# Side-chain changes in a minibinder against a Bacillus sigma-70 region 2 protein

The target was an RNA polymerase sigma-70 region 2 domain-containing protein from Bacillus, possibly represented by a single domain.

Target sequence: MKAIPDAFACMARYLMEDDEASAELWNKVLLAAKKNGLGNDEEAILPAAVESLRVLMRKMKSSQPAKSPAAYFYVVIDRKLKLLKVHF

Starting minibinder, 91 residues: MKLEQVKAIILEIYANRGGEYAKSYVIGSLMVYSDENPDFDISDKELEEVVEKLDKAFEAENAEELAEAIDNAGFTEKHQEALLEMLQAIQ

This is the structural model for those sequences.
């Protein structure tokens, strides 16, 4: 299994309380990348993944934290990667 | 009648992309739709109930099991209205 990029892992662990939850978020990135035809191109994917983590952090600190953070995160990253596909 | 429409859309997503995708997409879209649409008529409690029921239903191992799980999940009329509105919006 490919290692989680350090930039993503650091933010995910800060947000989530354990390594398993953090790894689940990265799995959602990989799932969304596959769906959108980007494969495992870390350089194309990582900026969108980090921005999606920022969106999730904002949501979790809001008055209505997501009931299923990983599912929420998935839709956020899927939308960002879809935009990359459309432009290129 | 609403439940049949909800089931049909979810099963189509499941058939096209598989269970892991369908689970994340349906549940995540419901939560994002709630965030993006202030007029979406669902309480926090009702939203939590729908998410819990969907999460359990997606334990199904195939489309037939998923269809049965949706039928038996105990979605109230309010749950069905909310799900259908969201699902039709994202189609």
């Amino acid at each position: 299994m490919k290692a989680i990029p350090d930039a993503f892992a650091c933010m995910a662990r800060y947000l989530m309380e354990d390594d398993e939850a953090s790894a689940e978020l990265w799995n959602k990135v990989l799932l969304a990348a596959k769906k959108n035809g980007l494969g495992n191109d870390e350089e194309a994917i990582l900026p969108a993944a980090v921005e999606s983590l920022r969106v999730l952090m904002r949501k979790m600190k809001s008055s209505q934290p997501a009931k299923s953070p990983a599912a929420y995160f998935y839709v956020v990253i899927d939308r960002k990667l879809k935009l990359l596909k459309v432009h290129f | 009648m609403k439940l049949e429409q909800v089931k049909a859309i979810i099963l189509e997503i499941y058939a096209n992309r598989g269970g892991e995708y369908a689970k994340s997409y349906v549940i995540g879209s419901l939560m994002v739709y709630s965030d993006e649409n202030p007029d979406f008529d669902i309480s926090d409690k009702e939203l939590e109930e729908v998410v819990e029921k969907l999460d359990k239903a997606f334990e199904a191992e195939n489309a037939e099991e998923l269809a049965e799980a949706i039928d038996n999940a105990g979605f109230t009329e309010k749950h069905q209205e909310a799900l259908l509105e969201m699902l039709q919006a994202i189609q």

The site on the target comprised the helical residues K28, L31, K35, K59, A71, Y72, Y74, V75, V76, D78 and R79, with the loop residues A66, K67 and S68. All structures and outcomes described here were computed, and none was tested experimentally. Each round altered the best design so far, the incumbent, and was judged against it.

## Round 1: E48V

The predicted effect of E48V, in binder helix 3, was to reduce binding. Neither the starting design nor the variant could be placed reliably on the target, so no contacts explained the difference.

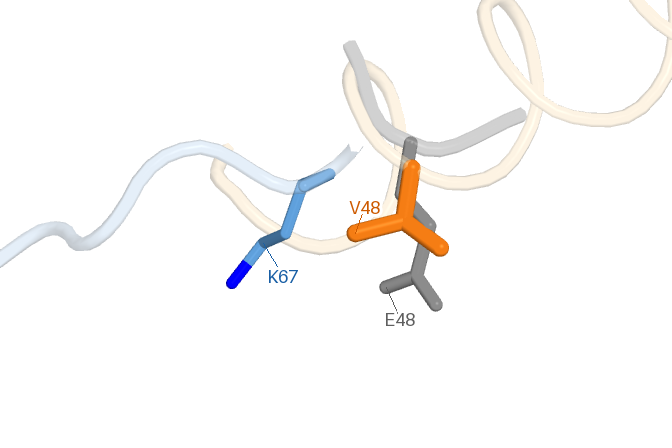
E48V is shown near target K67, with the old side chain gray, the new one orange and the target blue. Dashes in these pictures mark polar contacts in a single prediction; some don't hold up in repeat predictions, and the text doesn't count them.

## Round 2: E48S

E48S made predicted binding stronger and was carried forward. The binder now adopted a defined pose, with S48 hydrogen-bonded to and resting against K67 in the target's loop. A small hydroxyl side chain plausibly suited this close approach to the lysine.

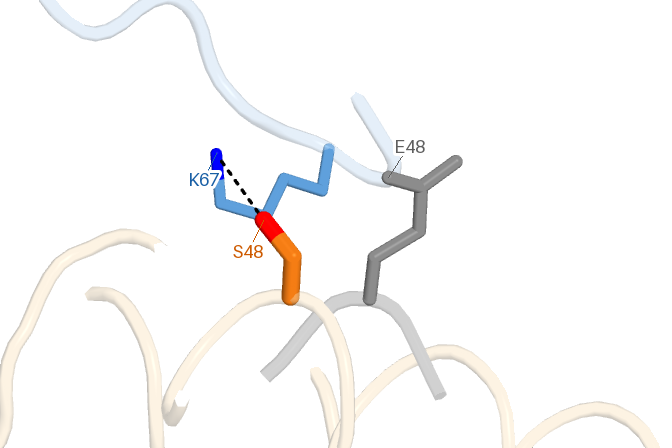
E48S is shown near target K67.

## Round 3: Y25V and V51Y

Once Y25V and V51Y were introduced, the design became a weaker binder in the model. Binder Y25, in helix 2, had only grazed target Y74 and V75, while V51, in helix 3, had lain against target K67. The variant had no dependable pose, and the effects of shrinking one residue and enlarging the other could not be separated.

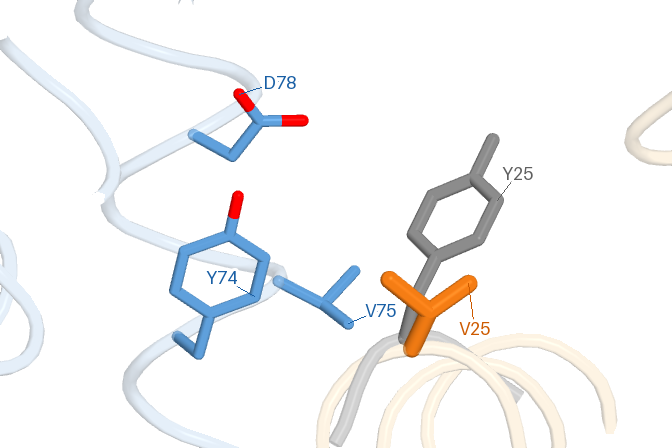
Y25V is shown with target Y74, V75 and D78.

## Round 4: I27Y and D44S

Our calculations indicated that I27Y with D44S strongly disfavored complex formation. Binder I27, in helix 2, had rested on target A71, and D44, in helix 3, had formed a salt bridge with target K67. Crowding at the alanine, loss of the charge pair, or both may have caused the pose to become uncertain.

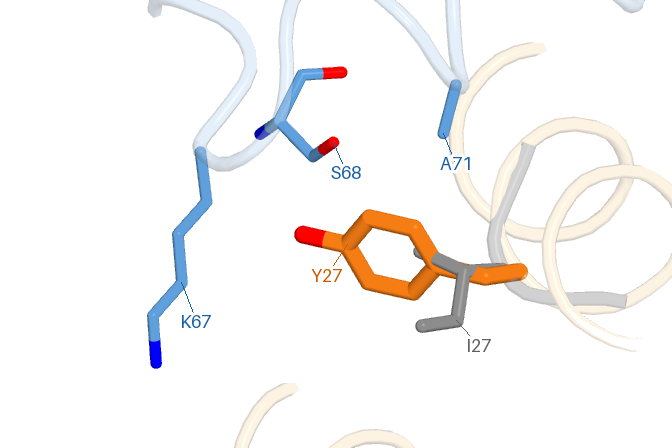
I27Y is shown with target K67, S68 and A71.

## Round 5: S48H

In the modelled complex, S48H was an affinity-reducing change. Serine had hydrogen-bonded to target K67, whereas the histidine variant could not be positioned with confidence. The rigid ring perhaps fitted poorly beside the loop.

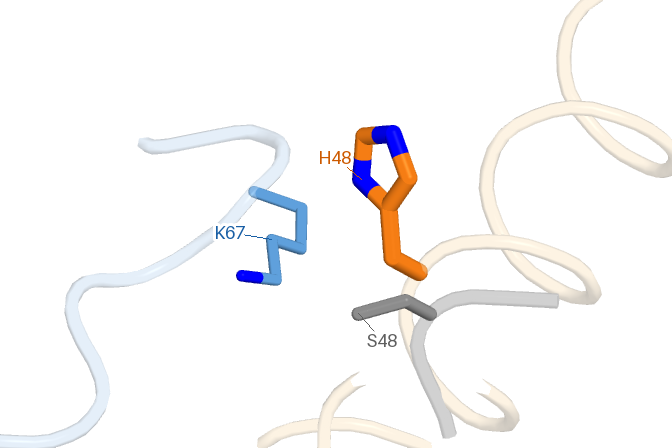
S48H is shown near target K67.

## Round 6: Y21A

What Y21A did was sharply reduce predicted binding. The tyrosine, in binder helix 2, had leaned on target K35 and Y74, and no reliable pose remained with alanine. This incumbent may have depended on those contacts, although that did not establish a general need for a ring here.

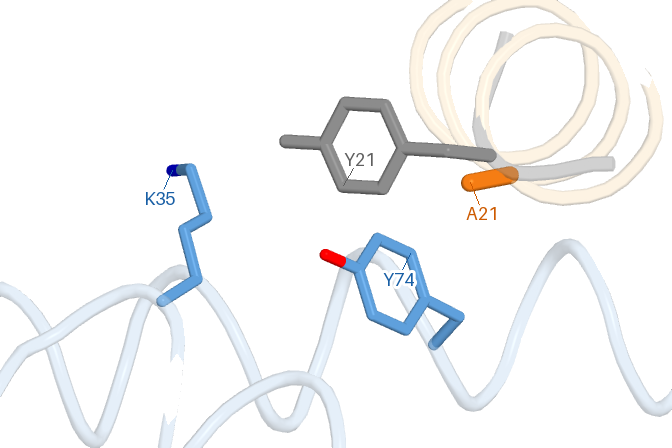
Y21A is overlaid on the earlier design's pose, with target K35 and Y74.

## Round 7: V32E

V32E made computed binding much weaker. Binder V32, in helix 2, had nestled against target Y72 and V75, and the variant lacked a settled pose. Burying a carboxylate against this largely nonpolar patch probably carried a high desolvation cost.

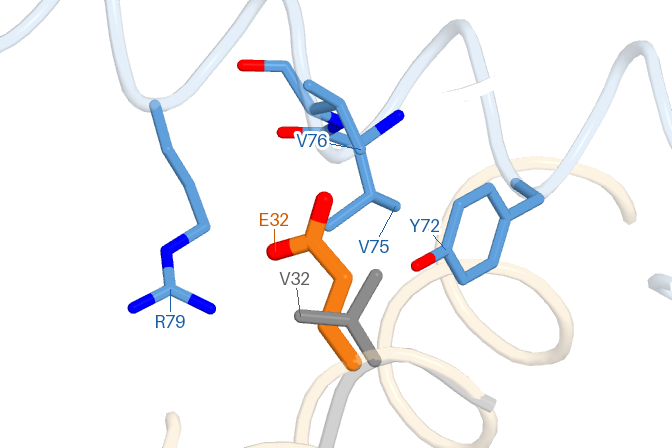
V32E is overlaid on the earlier design's pose, with target Y72, V75, V76 and R79.

## Round 8: S48K

With S48K introduced, the design was predicted to bind about as tightly as before, and serine was retained. Lysine kept the packing against target K67 without the hydrogen bond. Neither that bond nor small size therefore seemed essential, and a flexible chain may have adapted where valine and histidine could not. The contacts did not explain why glutamate had fared poorly.

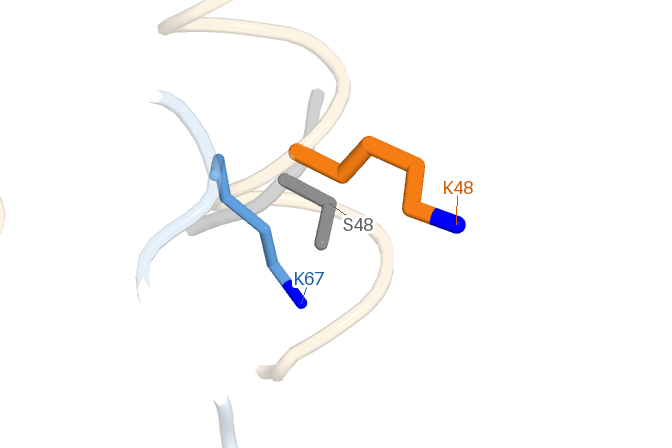
S48K is shown near target K67.

## Round 9: S24G

The calculations indicated that S24G heavily disfavored association. Binder S24, in helix 2, had hydrogen-bonded to target K28 and touched Y74, whereas the glycine variant had no trustworthy placement. Removing the side chain sacrificed the hydroxyl and may also have loosened the helix.

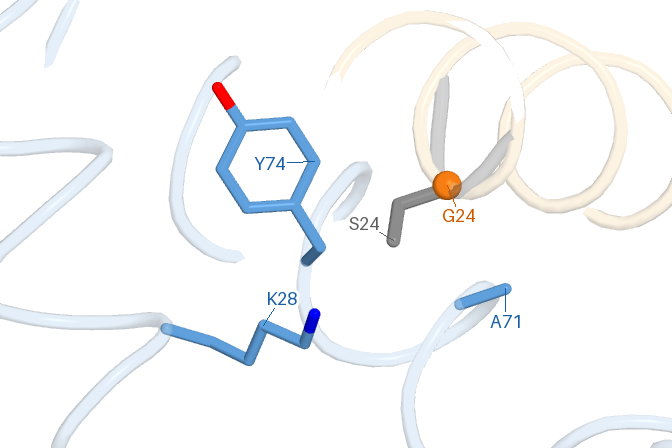
S24G is overlaid on the earlier design's pose, with target K28, A71 and Y74.

## Round 10: A89S

A89S was an essentially neutral change for predicted affinity and was not kept. Neither residue at this position in binder helix 5 made a persistent contact with the target, consistent with the lack of effect.

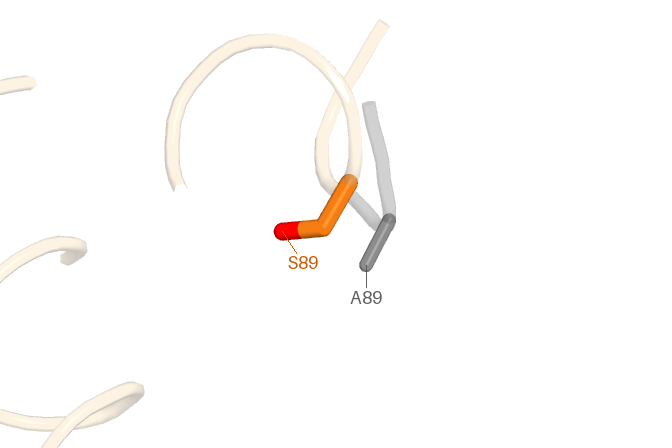
A89S is shown with no target residue close enough to draw.

## Round 11: V32I and D55E

Together, V32I and D55E greatly boosted predicted binding, and both entered the incumbent. Binder I32 met target Y72 and V75 as valine had, and its extra carbon may have filled the patch better. In helix 3, D55 had made no lasting contact, but the longer E55 reached a hydrogen bond with target S68. Neither change was tested alone, so neither could be assigned the gain.

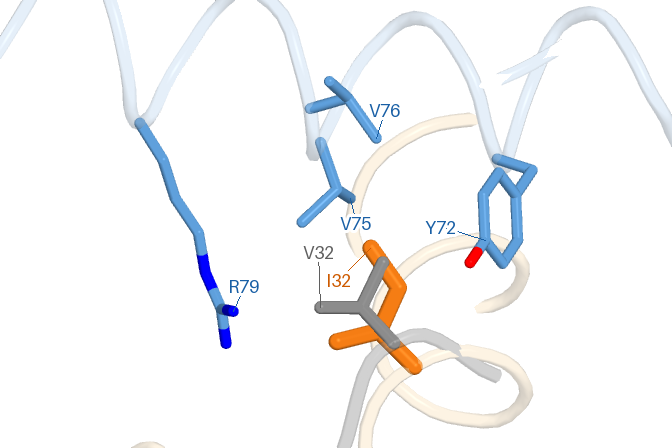
V32I is shown with target Y72, V75, V76 and R79.

## Round 12: I27F

I27F made modelled binding far weaker. Binder I27 had sat against target A71, and phenylalanine left the pose unresolved. Together with round 4, this suggested too little room for an aromatic ring where helix 2 passed over the alanine.

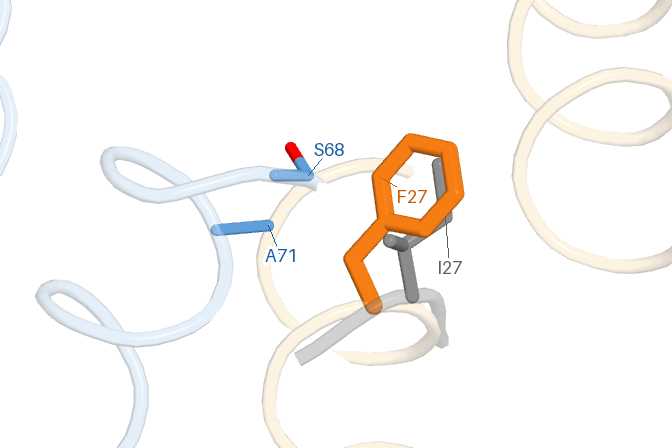
I27F is overlaid on the earlier design's pose, with target S68 and A71.

## Round 13: S24T

Once S24T was introduced, the design became a much weaker predicted binder. Threonine preserved the hydrogen bond to target K28 and the contact with Y74, and added packing against K28 and A71. Elsewhere, binder D35 gained contact with target Y72, but binder E20, L47 and E55 lost their respective contacts with target L31, K67 and S68. The added methyl group may have shifted the binder at the expense of the wider interface.

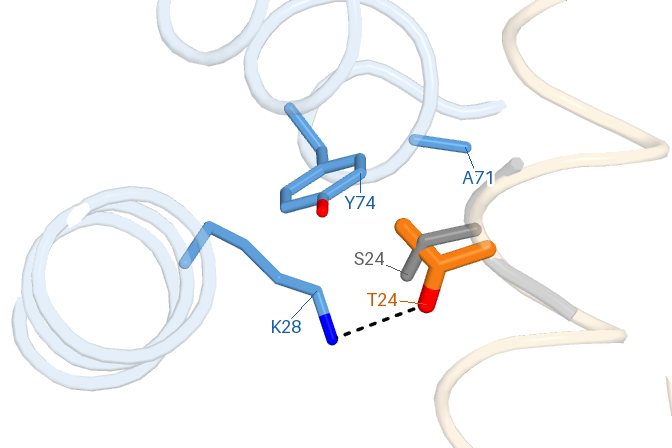
S24T is shown with target K28, A71 and Y74.

## Round 14: Y21G

Our calculations indicated that Y21G strongly favored complex formation, and it joined the incumbent. The tyrosine had contacted target L31 and Y74 and hydrogen-bonded to the L31 backbone, whereas glycine only brushed those residues. Binder R17, in helix 1, now formed a hydrogen bond to target Y74 and a salt bridge with D78, while binder Y25 settled against Y74. Binder E20, V51 and E55 lost their respective contacts with target L31, K67 and S68.

Removing the ring apparently let neighboring residues engage the target. The contacts did not explain why alanine had behaved so differently, although it had been tested before V32I and D55E were present.

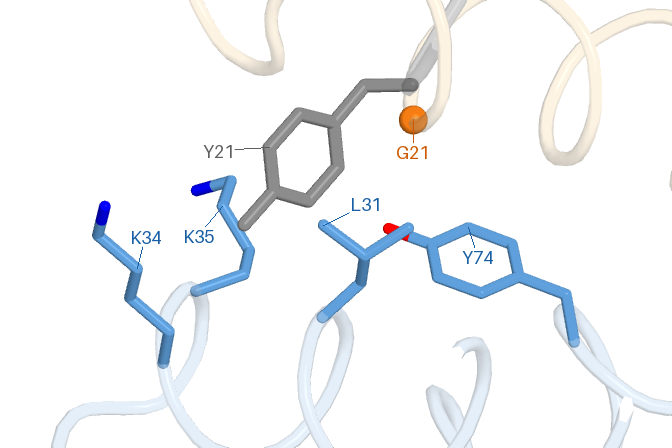
Y21G is shown with target L31, K34, K35 and Y74.

## Round 15: D35A

For the modelled complex, D35A was a strongly affinity-reducing change. The aspartate, in binder helix 2, had made a salt bridge with target K59 and a hydrogen bond to Y72. Alanine could supply neither and scarcely reached K59. Binder M31 also lost contact with target A71, suggesting that the carboxylate had helped seat this part of the helix.

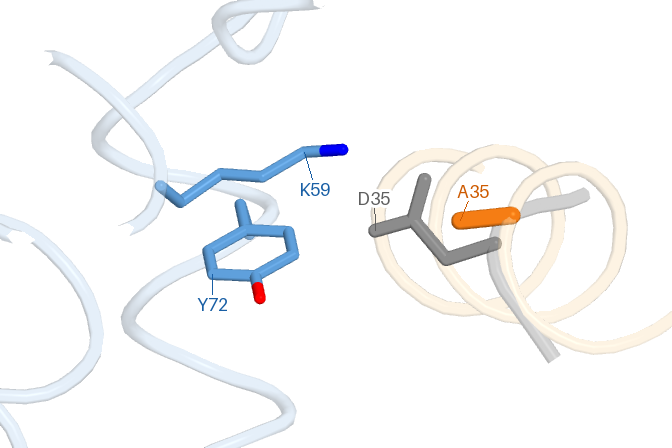
D35A is shown with target K59 and Y72.

## Round 16: L47F

The computed effect of L47F was to reduce binding. The leucine, in binder helix 3, had lain against target K67, but phenylalanine found no stable contact. Binder D44 lost its salt bridge to K67 and S48 its packing, so the ring probably disturbed the whole cluster around this lysine.

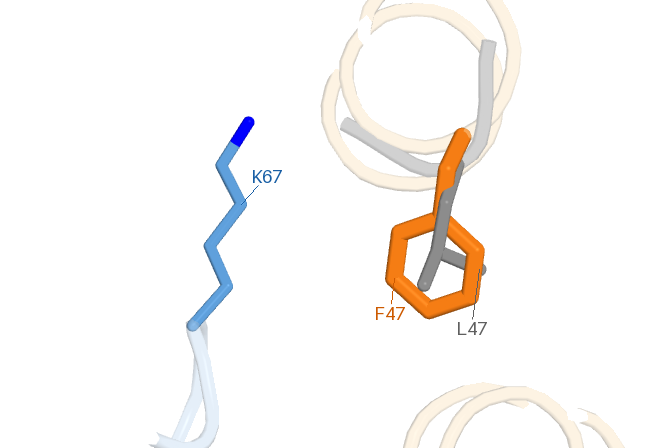
L47F is shown near target K67.

## Round 17: S29F and D44M

S29F with D44M made predicted binding much weaker. In binder helix 2, F29 pressed against target V75, which serine had only skimmed. M44 contacted target Q64 in place of the salt bridge to K67, and binder L47 also parted from K67. The new packing seemingly failed to compensate for releasing the lysine, although neither change was isolated.

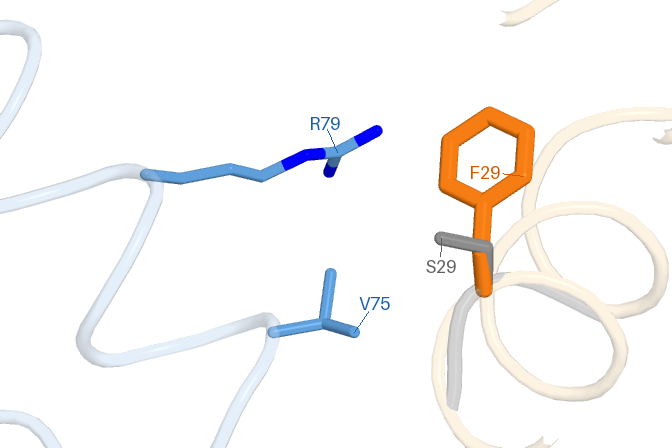
S29F is shown with target V75 and R79.

## Round 18: G21E

With G21E in place, the design became a weaker binder in the calculations. Where glycine had hardly met the target, glutamate packed against K35 and Y74, forming a salt bridge with the former and a hydrogen bond with the latter. Binder D35 also gained packing against target K59. However, binder R17 lost its bonds to target Y74 and D78, and Y25 its packing against Y74. The displaced interactions were apparently worth more than their replacements.

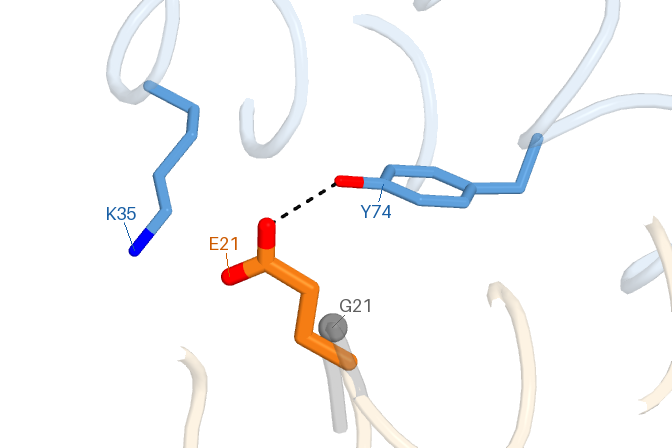
G21E is shown with target K35 and Y74.

## Round 19: S24Y

Our calculations indicated that S24Y disfavored complex formation. Tyrosine retained the packing against target K28, A71 and Y74 and extended it to A70, but lost the hydrogen bond to K28. Of the residues tried here, serine appeared best able to supply that bond without excess bulk.

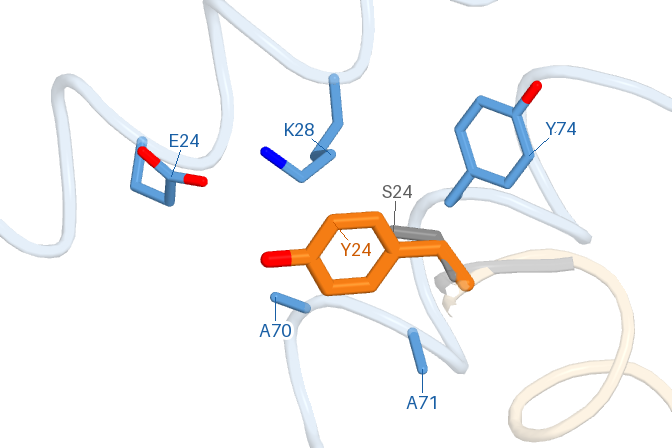
S24Y is shown with target E24, K28, A70, A71 and Y74.

## The design carrying Y21G, V32I, E48S and D55E

The best design was the incumbent established in round 14. It had a confidently modelled interface and was predicted to bind far better than the starting design.

Final sequence: MKLEQVKAIILEIYANRGGEGAKSYVIGSLMIYSDENPDFDISDKELSEVVEKLEKAFEAENAEELAEAIDNAGFTEKHQEALLEMLQAIQ

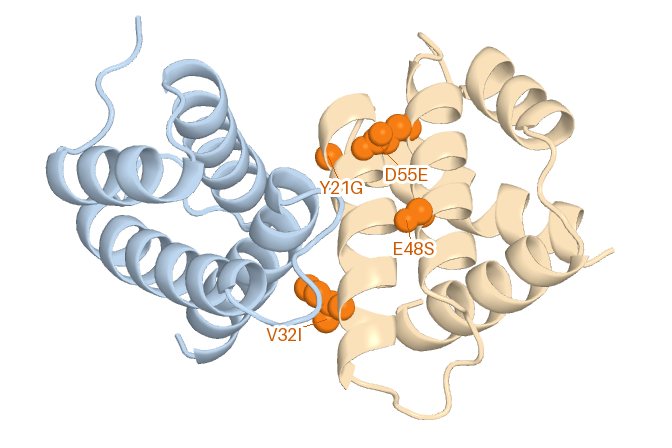
The whole final complex is shown with the target pale blue, the binder pale orange and the side chains that differ from the start as orange spheres.

The predictions favored a binder whose helix 2 laid nonpolar side chains across the middle of the site: I27 on target A71, M31 on the loop, A71 and Y72, and I32 on Y72 and V75. Polar residues flanked this strip, notably a small serine at 24 for target K28 and an aspartate at 35 for target K59 and Y72. Binder E20 and E36 added salt bridges to target K28 and R79, respectively, though neither was varied. In the final background, glycine was preferred at 21, apparently leaving room for binder R17 and Y25 around target Y74 and D78.

On helix 3, the predictions favored surrounding target K67 with an acidic D44, an aliphatic L47 and serine at 48, where lysine served about equally well. They argued against aromatic rings at binder positions 27 and 47, a negative charge at 32, removal of the carboxylate at 35, and either trimming or enlarging S24. Added local contacts were repeatedly disfavored when they came at the cost of established interactions elsewhere.